The site on very short patch repair endonuclease from Alphaproteobacteria posed a mixed chemical problem. Its helices, strands and loops set acidic side chains beside exposed leucines, so a binder had to cover nonpolar surface while accommodating nearby charge. Every structure and outcome here reflects a computed picture of the interface rather than an experiment.

Target sequence: MADRLTPERRSWLMSRVRGKNTAPELRVRRAAHALGLRFRLHRKDLPGKPDLVFPKHRVAMFVHGCFWHRHQGCPKASNPKSREDYWAEKFDANTSRDKRVTSELEALGWRVITIWECESRNNSELSDLIRSLVLEEA

Starting nanobody, the first reference: QVQLVESGGGLVQPGRSLRLSCAASGYRGPPSQMAWYRQAPGKQRELVASIRVLGKTYYADSVKGRFTISRDNGKNTVYLQMNSLKPEDTAVYYCNVNDGIYWGQGTQVTVSS

Modelled complex:
Amino acid sequence: MADRLTPERRSWLMSRVRGKNTAPELRVRRAAHALGLRFRLHRKDLPGKPDLVFPKHRVAMFVHGCFWHRHQGCPKASNPKSREDYWAEKFDANTSRDKRVTSELEALGWRVITIWECESRNNSELSDLIRSLVLEEA
Amino acid sequence: QVQLVESGGGLVQPGRSLRLSCAASGYRGPPSQMAWYRQAPGKQRELVASIRVLGKTYYADSVKGRFTISRDNGKNTVYLQMNSLKPEDTAVYYCNVNDGIYWGQGTQVTVSS
């Protein structure tokens, strides 16, 4: 059953589908900036157009919605109860693309880091995660 | 280059325990996720357990409560403590980082009476 969409709901749905400038992505950018890290946004010359790129650390970072990218074990990655064929095909396409993109980036010498939507909600946890993964605590 | 080396497999009786380990040498910094997969003869490779860099874990339903995944970020090493082993756990166990291209060679676990 198709529901009538308000402009606000349509905009929200489109932002989730496109995967750019999402609320989790903005939180990650803010946290990285607060840590003093230098990064570039949405590098189109790299496979998968990573959400953040840290050239100094050779890190390509993706900020993934848990539902769309099938975060294993996450409550936000529930299985839809209707239109099962449509969702199965959509999820397969996303996860297959994610694996291919990761493989391509690693073959080019990049470290690929995923930050999940659910990991971005707590500022302290997010800061610790970015510090651990990007700064390496070398 | 990055190399993943598994160890700790073997032949054990049902109900016994094994501990697998996998070191990710040559990997810069801690992997965001480390995972154990397994593949039984004639079956597809399946995720058994995974652990994020800060310690959050996931377990397949078939092993929940019996297996424990842990990691040592200082050594870039992941472990799988496998208790109460069943014949159904018989498989080659593989280590992987970040669901990417780096895989170990696999270590055989056989549970047989």

Numbering runs sequentially along each chain, not by an antibody scheme, and all substitutions were in the nanobody.

## Mutant 1

Changing leucine 54 to isoleucine, tyrosine 58 to proline and tyrosine 102 to phenylalanine lowered predicted affinity. In CDR2, Ile54 still lay against target Asp128 and Leu129, but Pro58 gave up the tyrosine's packing on target Gln72 and Gly73. The nanobody shifted, and CDR3 largely let go of target Ser103 and Glu106.

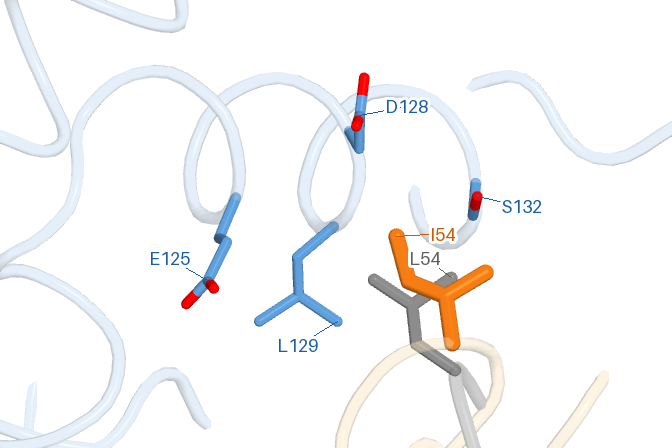
Leucine 54 to isoleucine near target Asp128 and Leu129, with the old side chain gray, the new orange and target residues blue. In every panel, a dashed line is a polar contact in that particular model; the discussion ignores those that don't recur across predictions.

## Mutant 2

With arginine 52 to leucine, isoleucine 101 to methionine and tyrosine 102 to arginine, predicted affinity was lower. Arg52 in CDR2 had hydrogen-bonded to the backbone of target Thr114 and formed a salt bridge with target Glu119; leucine could do neither. In the altered pose, Met101 moved to target Lys99 and Arg102 paired with target Glu106, apparently insufficient compensation.

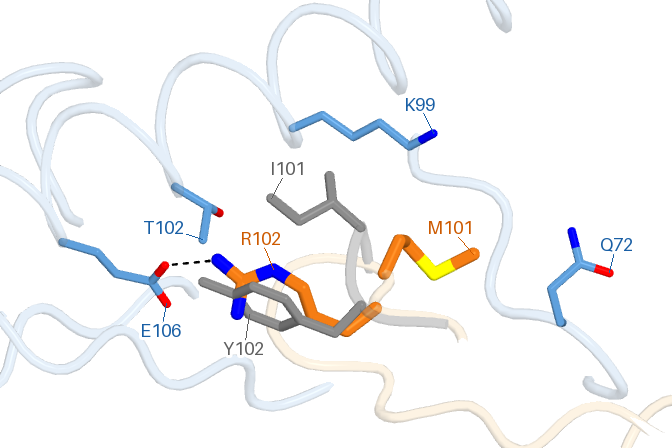
Isoleucine 101 to methionine and tyrosine 102 to arginine near target Lys99 and Glu106, with the old binder overlaid on the new pose.

## Mutant 3

Glycine 29 to arginine, leucine 54 to tryptophan and isoleucine 101 to arginine gave much lower predicted affinity. No reliable pose emerged, so contacts could not explain it. Each CDR had gained bulk, including where Leu54 had rested on target Asp128 and Leu129.

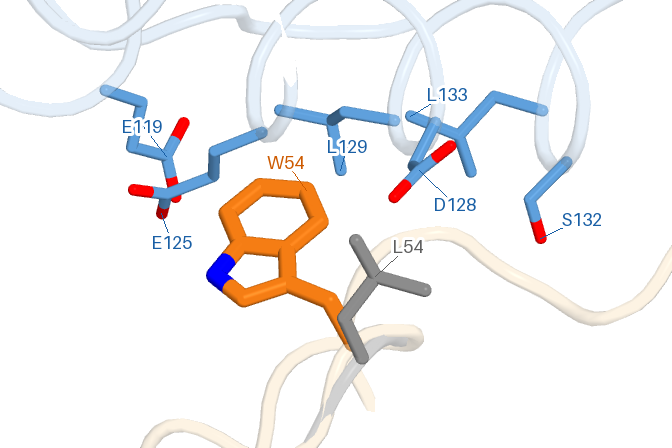
Leucine 54 to tryptophan near target Asp128 and Leu129, with the mutant overlaid on the earlier pose.

## Mutant 4

After valine 53 to threonine, leucine 54 to isoleucine and isoleucine 101 to asparagine, predicted affinity fell steeply. The pose was again uncertain. Val53 had covered target Leu133 and Ile101 had met target Ser103 and Glu106, so making both polar may have weakened that packing.

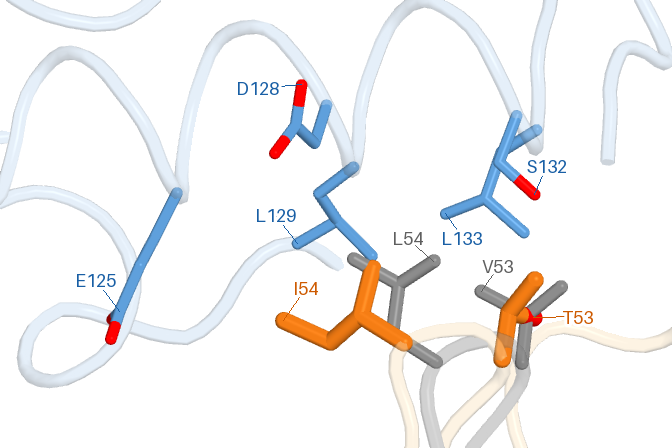
Leucine 54 to isoleucine and valine 53 to threonine near target Leu129 and Leu133.

## Mutant 5

Proline 30 to arginine, proline 31 to phenylalanine and serine 32 to alanine, all in CDR1, raised predicted affinity. Pro30 had merely leaned on target Glu136; Arg30 added a salt bridge to it and a hydrogen bond to target Ser132. Ala32 kept serine's contact with target Leu133, which Phe31, like proline, only grazed. The new polar bonds were the likeliest explanation, though untested alone. This mutant became the reference.

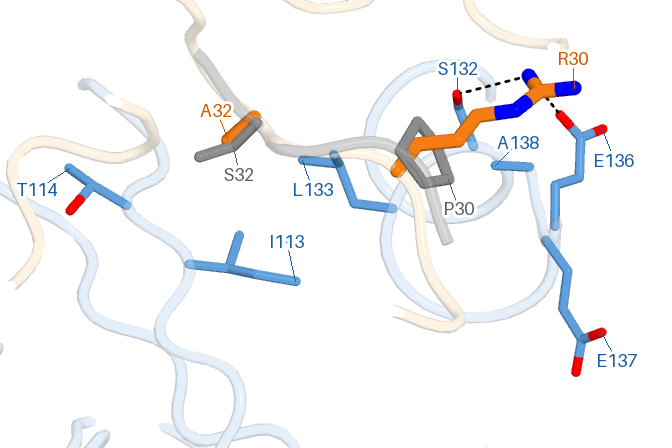
Proline 30 to arginine and serine 32 to alanine near target Ser132, Leu133 and Glu136.

## Mutant 6

For arginine 28 to lysine, phenylalanine 31 to tryptophan and tyrosine 102 to histidine, predicted affinity was higher. Tyr102 had by then scarcely reached target Glu106, whereas His102 packed and hydrogen-bonded there, perhaps offsetting the loss of Arg28's salt bridge to target Glu137. Trp31 remained peripheral. Ile101 lost its backbone bond to target Glu106 but met target Lys99, and Val53 reached target Ser132. All three substitutions were carried forward.

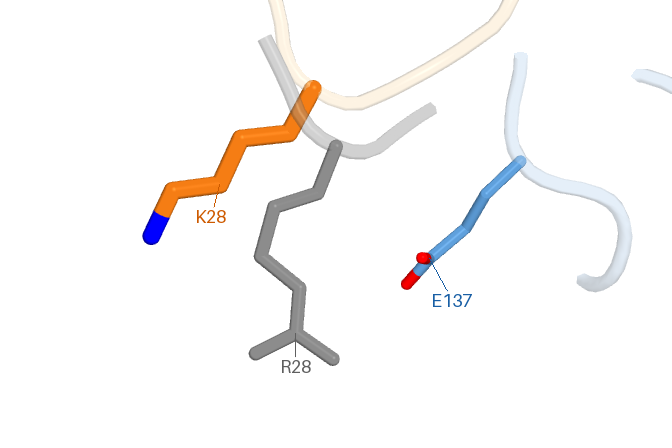
Arginine 28 to lysine beside target Glu137.

## Mutant 7

Tryptophan 31 to phenylalanine, asparagine 98 to valine and aspartate 99 to glutamate gave higher predicted affinity. Old and new side chains alike made only glancing contact, with Val98 now near target Thr102 and Glu106, and Glu99 near target Lys99 and Trp116. Framework Asn76 regained target Ala138 while Ile101 left target Ser103, but the contacts offered no clear explanation. This was the new reference.

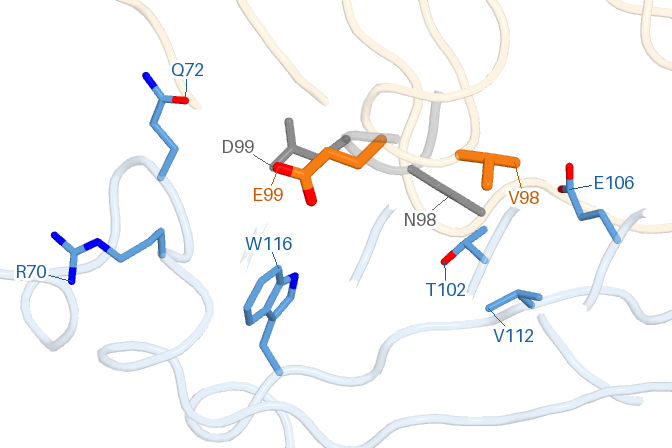
Aspartate 99 to glutamate and asparagine 98 to valine near target Thr102, Glu106 and Trp116.

## Mutant 8

Combining glycine 29 to leucine, tyrosine 58 to threonine and valine 98 to phenylalanine left predicted affinity far lower. Neither Leu29 nor Thr58 held a steady contact, and Phe98 only brushed target Val112. The pose moved, parting Tyr27 from target Arg111, Arg30 from target Ser132 and Ala32 from target Leu133. Replacing glycine may have strained CDR1.

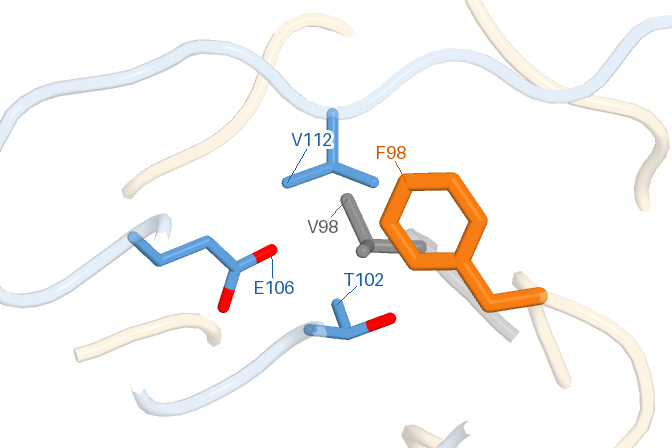
Valine 98 to phenylalanine near target Thr102, Glu106 and Val112.

## Mutant 9

With glycine 29 to tryptophan, arginine 30 to lysine and arginine 52 to tryptophan, predicted affinity dropped sharply. Trp29 found no stable partner. Lys30 retained the charge yet hardly reached target Ser132 and Glu136, suggesting that arginine's length and shape mattered. Trp52 lay against target His71 and Cys118, abandoning the bonds to target Thr114 and Glu119.

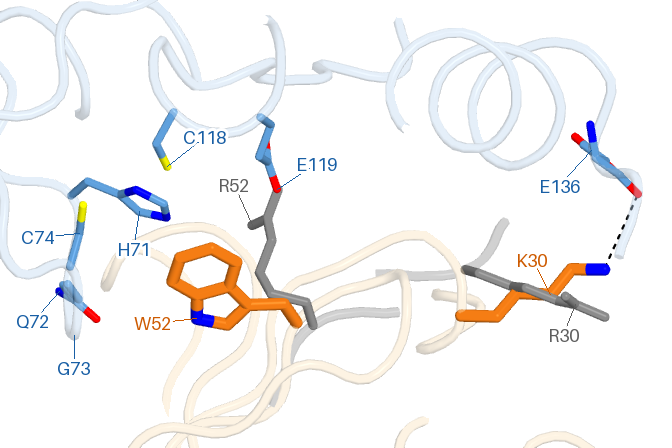
Arginine 30 to lysine and arginine 52 to tryptophan with target His71, Cys118, Glu119 and Glu136, the old binder overlaid on the new pose.

## Mutant 10

Arginine 30 to asparagine, arginine 52 to glutamate and histidine 102 to tyrosine made predicted affinity much lower. Asn30 bonded to target Ser132 but lost the bridge to target Glu136. Glu52 bonded to target His71 but brought negative charge close to target Glu119. Tyr102 preserved histidine's contacts with target Glu106, pointing to the missing arginines as the probable cause.

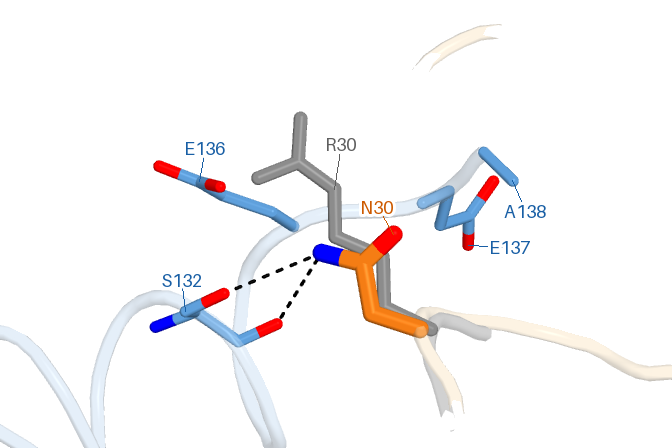
Arginine 30 to asparagine near target Ser132 and Glu136.

## Mutant 11

When phenylalanine 31 to tryptophan accompanied valine 53 to phenylalanine and isoleucine 101 to methionine, predicted affinity was far lower. Trp31 stayed marginal, Phe53 extended valine's footprint to target Leu129, and Met101 traded target Lys99 and Thr102 for Ser103. Arg30 lost its bond to target Ser132 and its packing on target Glu136 and Ala138, possibly displaced by the larger ring at 53.

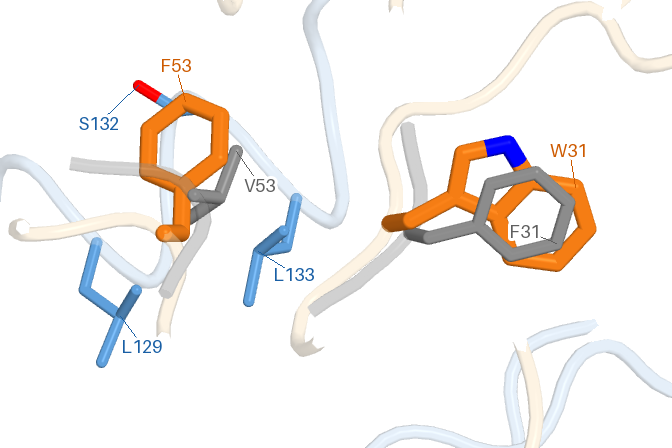
Valine 53 to phenylalanine and phenylalanine 31 to tryptophan near target Leu129, Ser132 and Leu133.

## Mutant 12

Lysine 28 to arginine, arginine 30 to asparagine and arginine 52 to glutamate resulted in lower predicted affinity. Arg28 restored a salt bridge to target Glu137, but Asn30 held only the backbone of target Ser132, and Glu52 again faced target Glu119. A bridge at the edge seemed a poor substitute for those at 30 and 52.

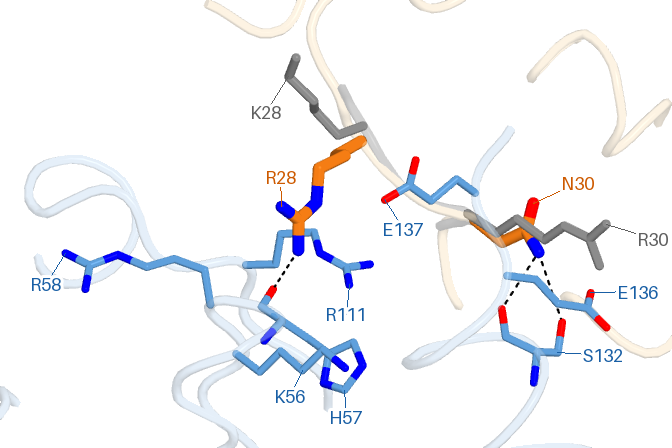
Arginine 30 to asparagine and lysine 28 to arginine near target Ser132, Glu136 and Glu137.

## Mutant 13

Following lysine 28 to leucine, phenylalanine 31 to leucine and leucine 54 to phenylalanine, predicted affinity was lower. Both new leucines, like their predecessors, only skimmed the target. Phe54 kept target Asp128 and Leu129 and reached Ser132, which Val53 lost, so the ring may simply have taken its neighbor's contact.

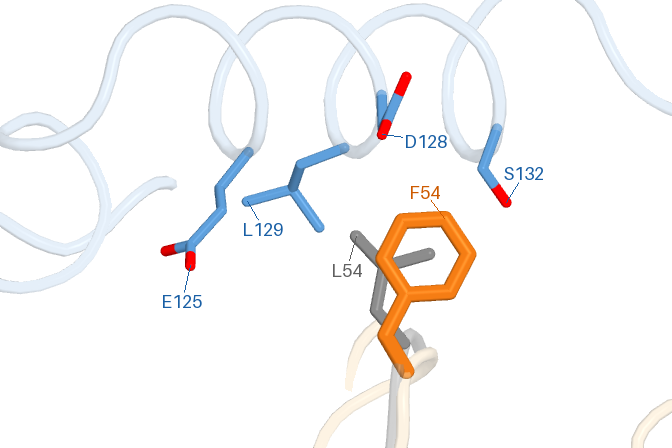
Leucine 54 to phenylalanine near target Asp128, Leu129 and Ser132.

## Mutant 14

Phenylalanine 31 to asparagine, tyrosine 58 to threonine and glycine 100 to isoleucine lowered predicted affinity greatly. The shorter Thr58 retained target Gly73 but not Gln72, and Tyr27 came off target Arg111. Asn31 and Ile100 added little contact, and losing glycine may have restricted CDR3.

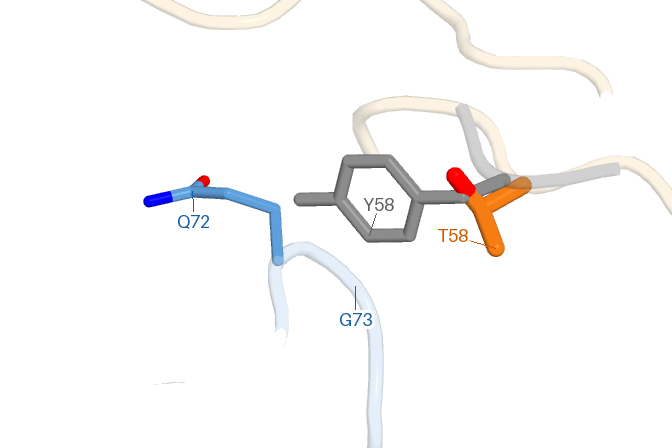
Tyrosine 58 to threonine beside target Gln72 and Gly73.

## Mutant 15

With glycine 29 to proline, glutamate 99 to tyrosine and histidine 102 to aspartate, predicted affinity was very much lower. Pro29 met target Arg111, and Tyr99 engaged target His64 and Asp98. Asp102, however, lost target Glu106, plausibly through repulsion. The nanobody repositioned, and Arg30 left target Ser132 and Glu136 for Glu106.

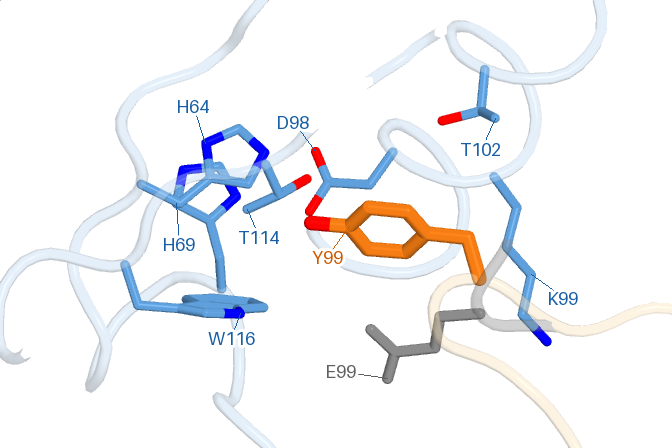
Glutamate 99 to tyrosine near target His64 and Asp98.

## What the target wants

Mutant 7 was best overall, with a confidently modelled interface and far higher predicted affinity than the start. It carried Lys28, Arg30, Phe31, Ala32, Val98, Glu99 and His102.

Final sequence: QVQLVESGGGLVQPGRSLRLSCAASGYKGRFAQMAWYRQAPGKQRELVASIRVLGKTYYADSVKGRFTISRDNGKNTVYLQMNSLKPEDTAVYYCNVVEGIHWGQGTQVTVSS

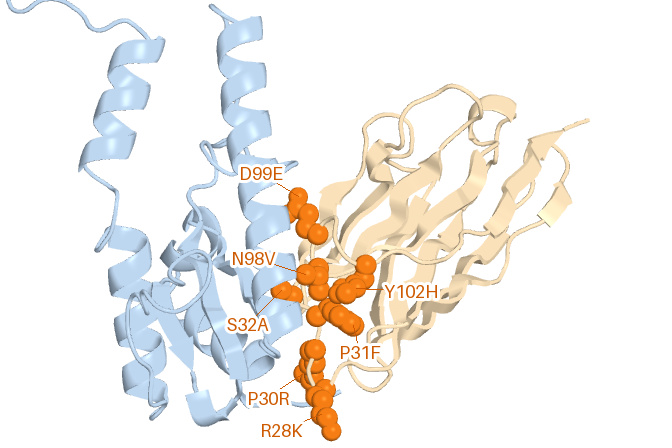
The final complex, with the target pale blue, the nanobody pale orange and side chains differing from the start as orange spheres.

Because substitutions came in groups, individual preferences remained inferences. The predictions favored arginine at nanobody position 30, spanning target Ser132 and Glu136, and at 52, joining target Thr114 and Glu119. They favored modest nonpolar side chains along the target's helices: Ala32 and Val53 on target Leu133, Leu54 on target Asp128 and Leu129, and Ile101 on target Lys99 and Thr102. Tyr27 against target Arg111, Tyr58 against target Gln72 and Gly73, and a hydrogen-bond donor such as His102 facing target Glu106 completed the main contacts.

The predictions argued against acids at 52 or 102, larger rings at 53 or 54, shortening Tyr58, and replacing Ile101, Gly29 or, on thinner evidence, Gly100. Extra contacts did not raise predicted affinity in any mutant that also disturbed the bonds of Arg30 or Arg52.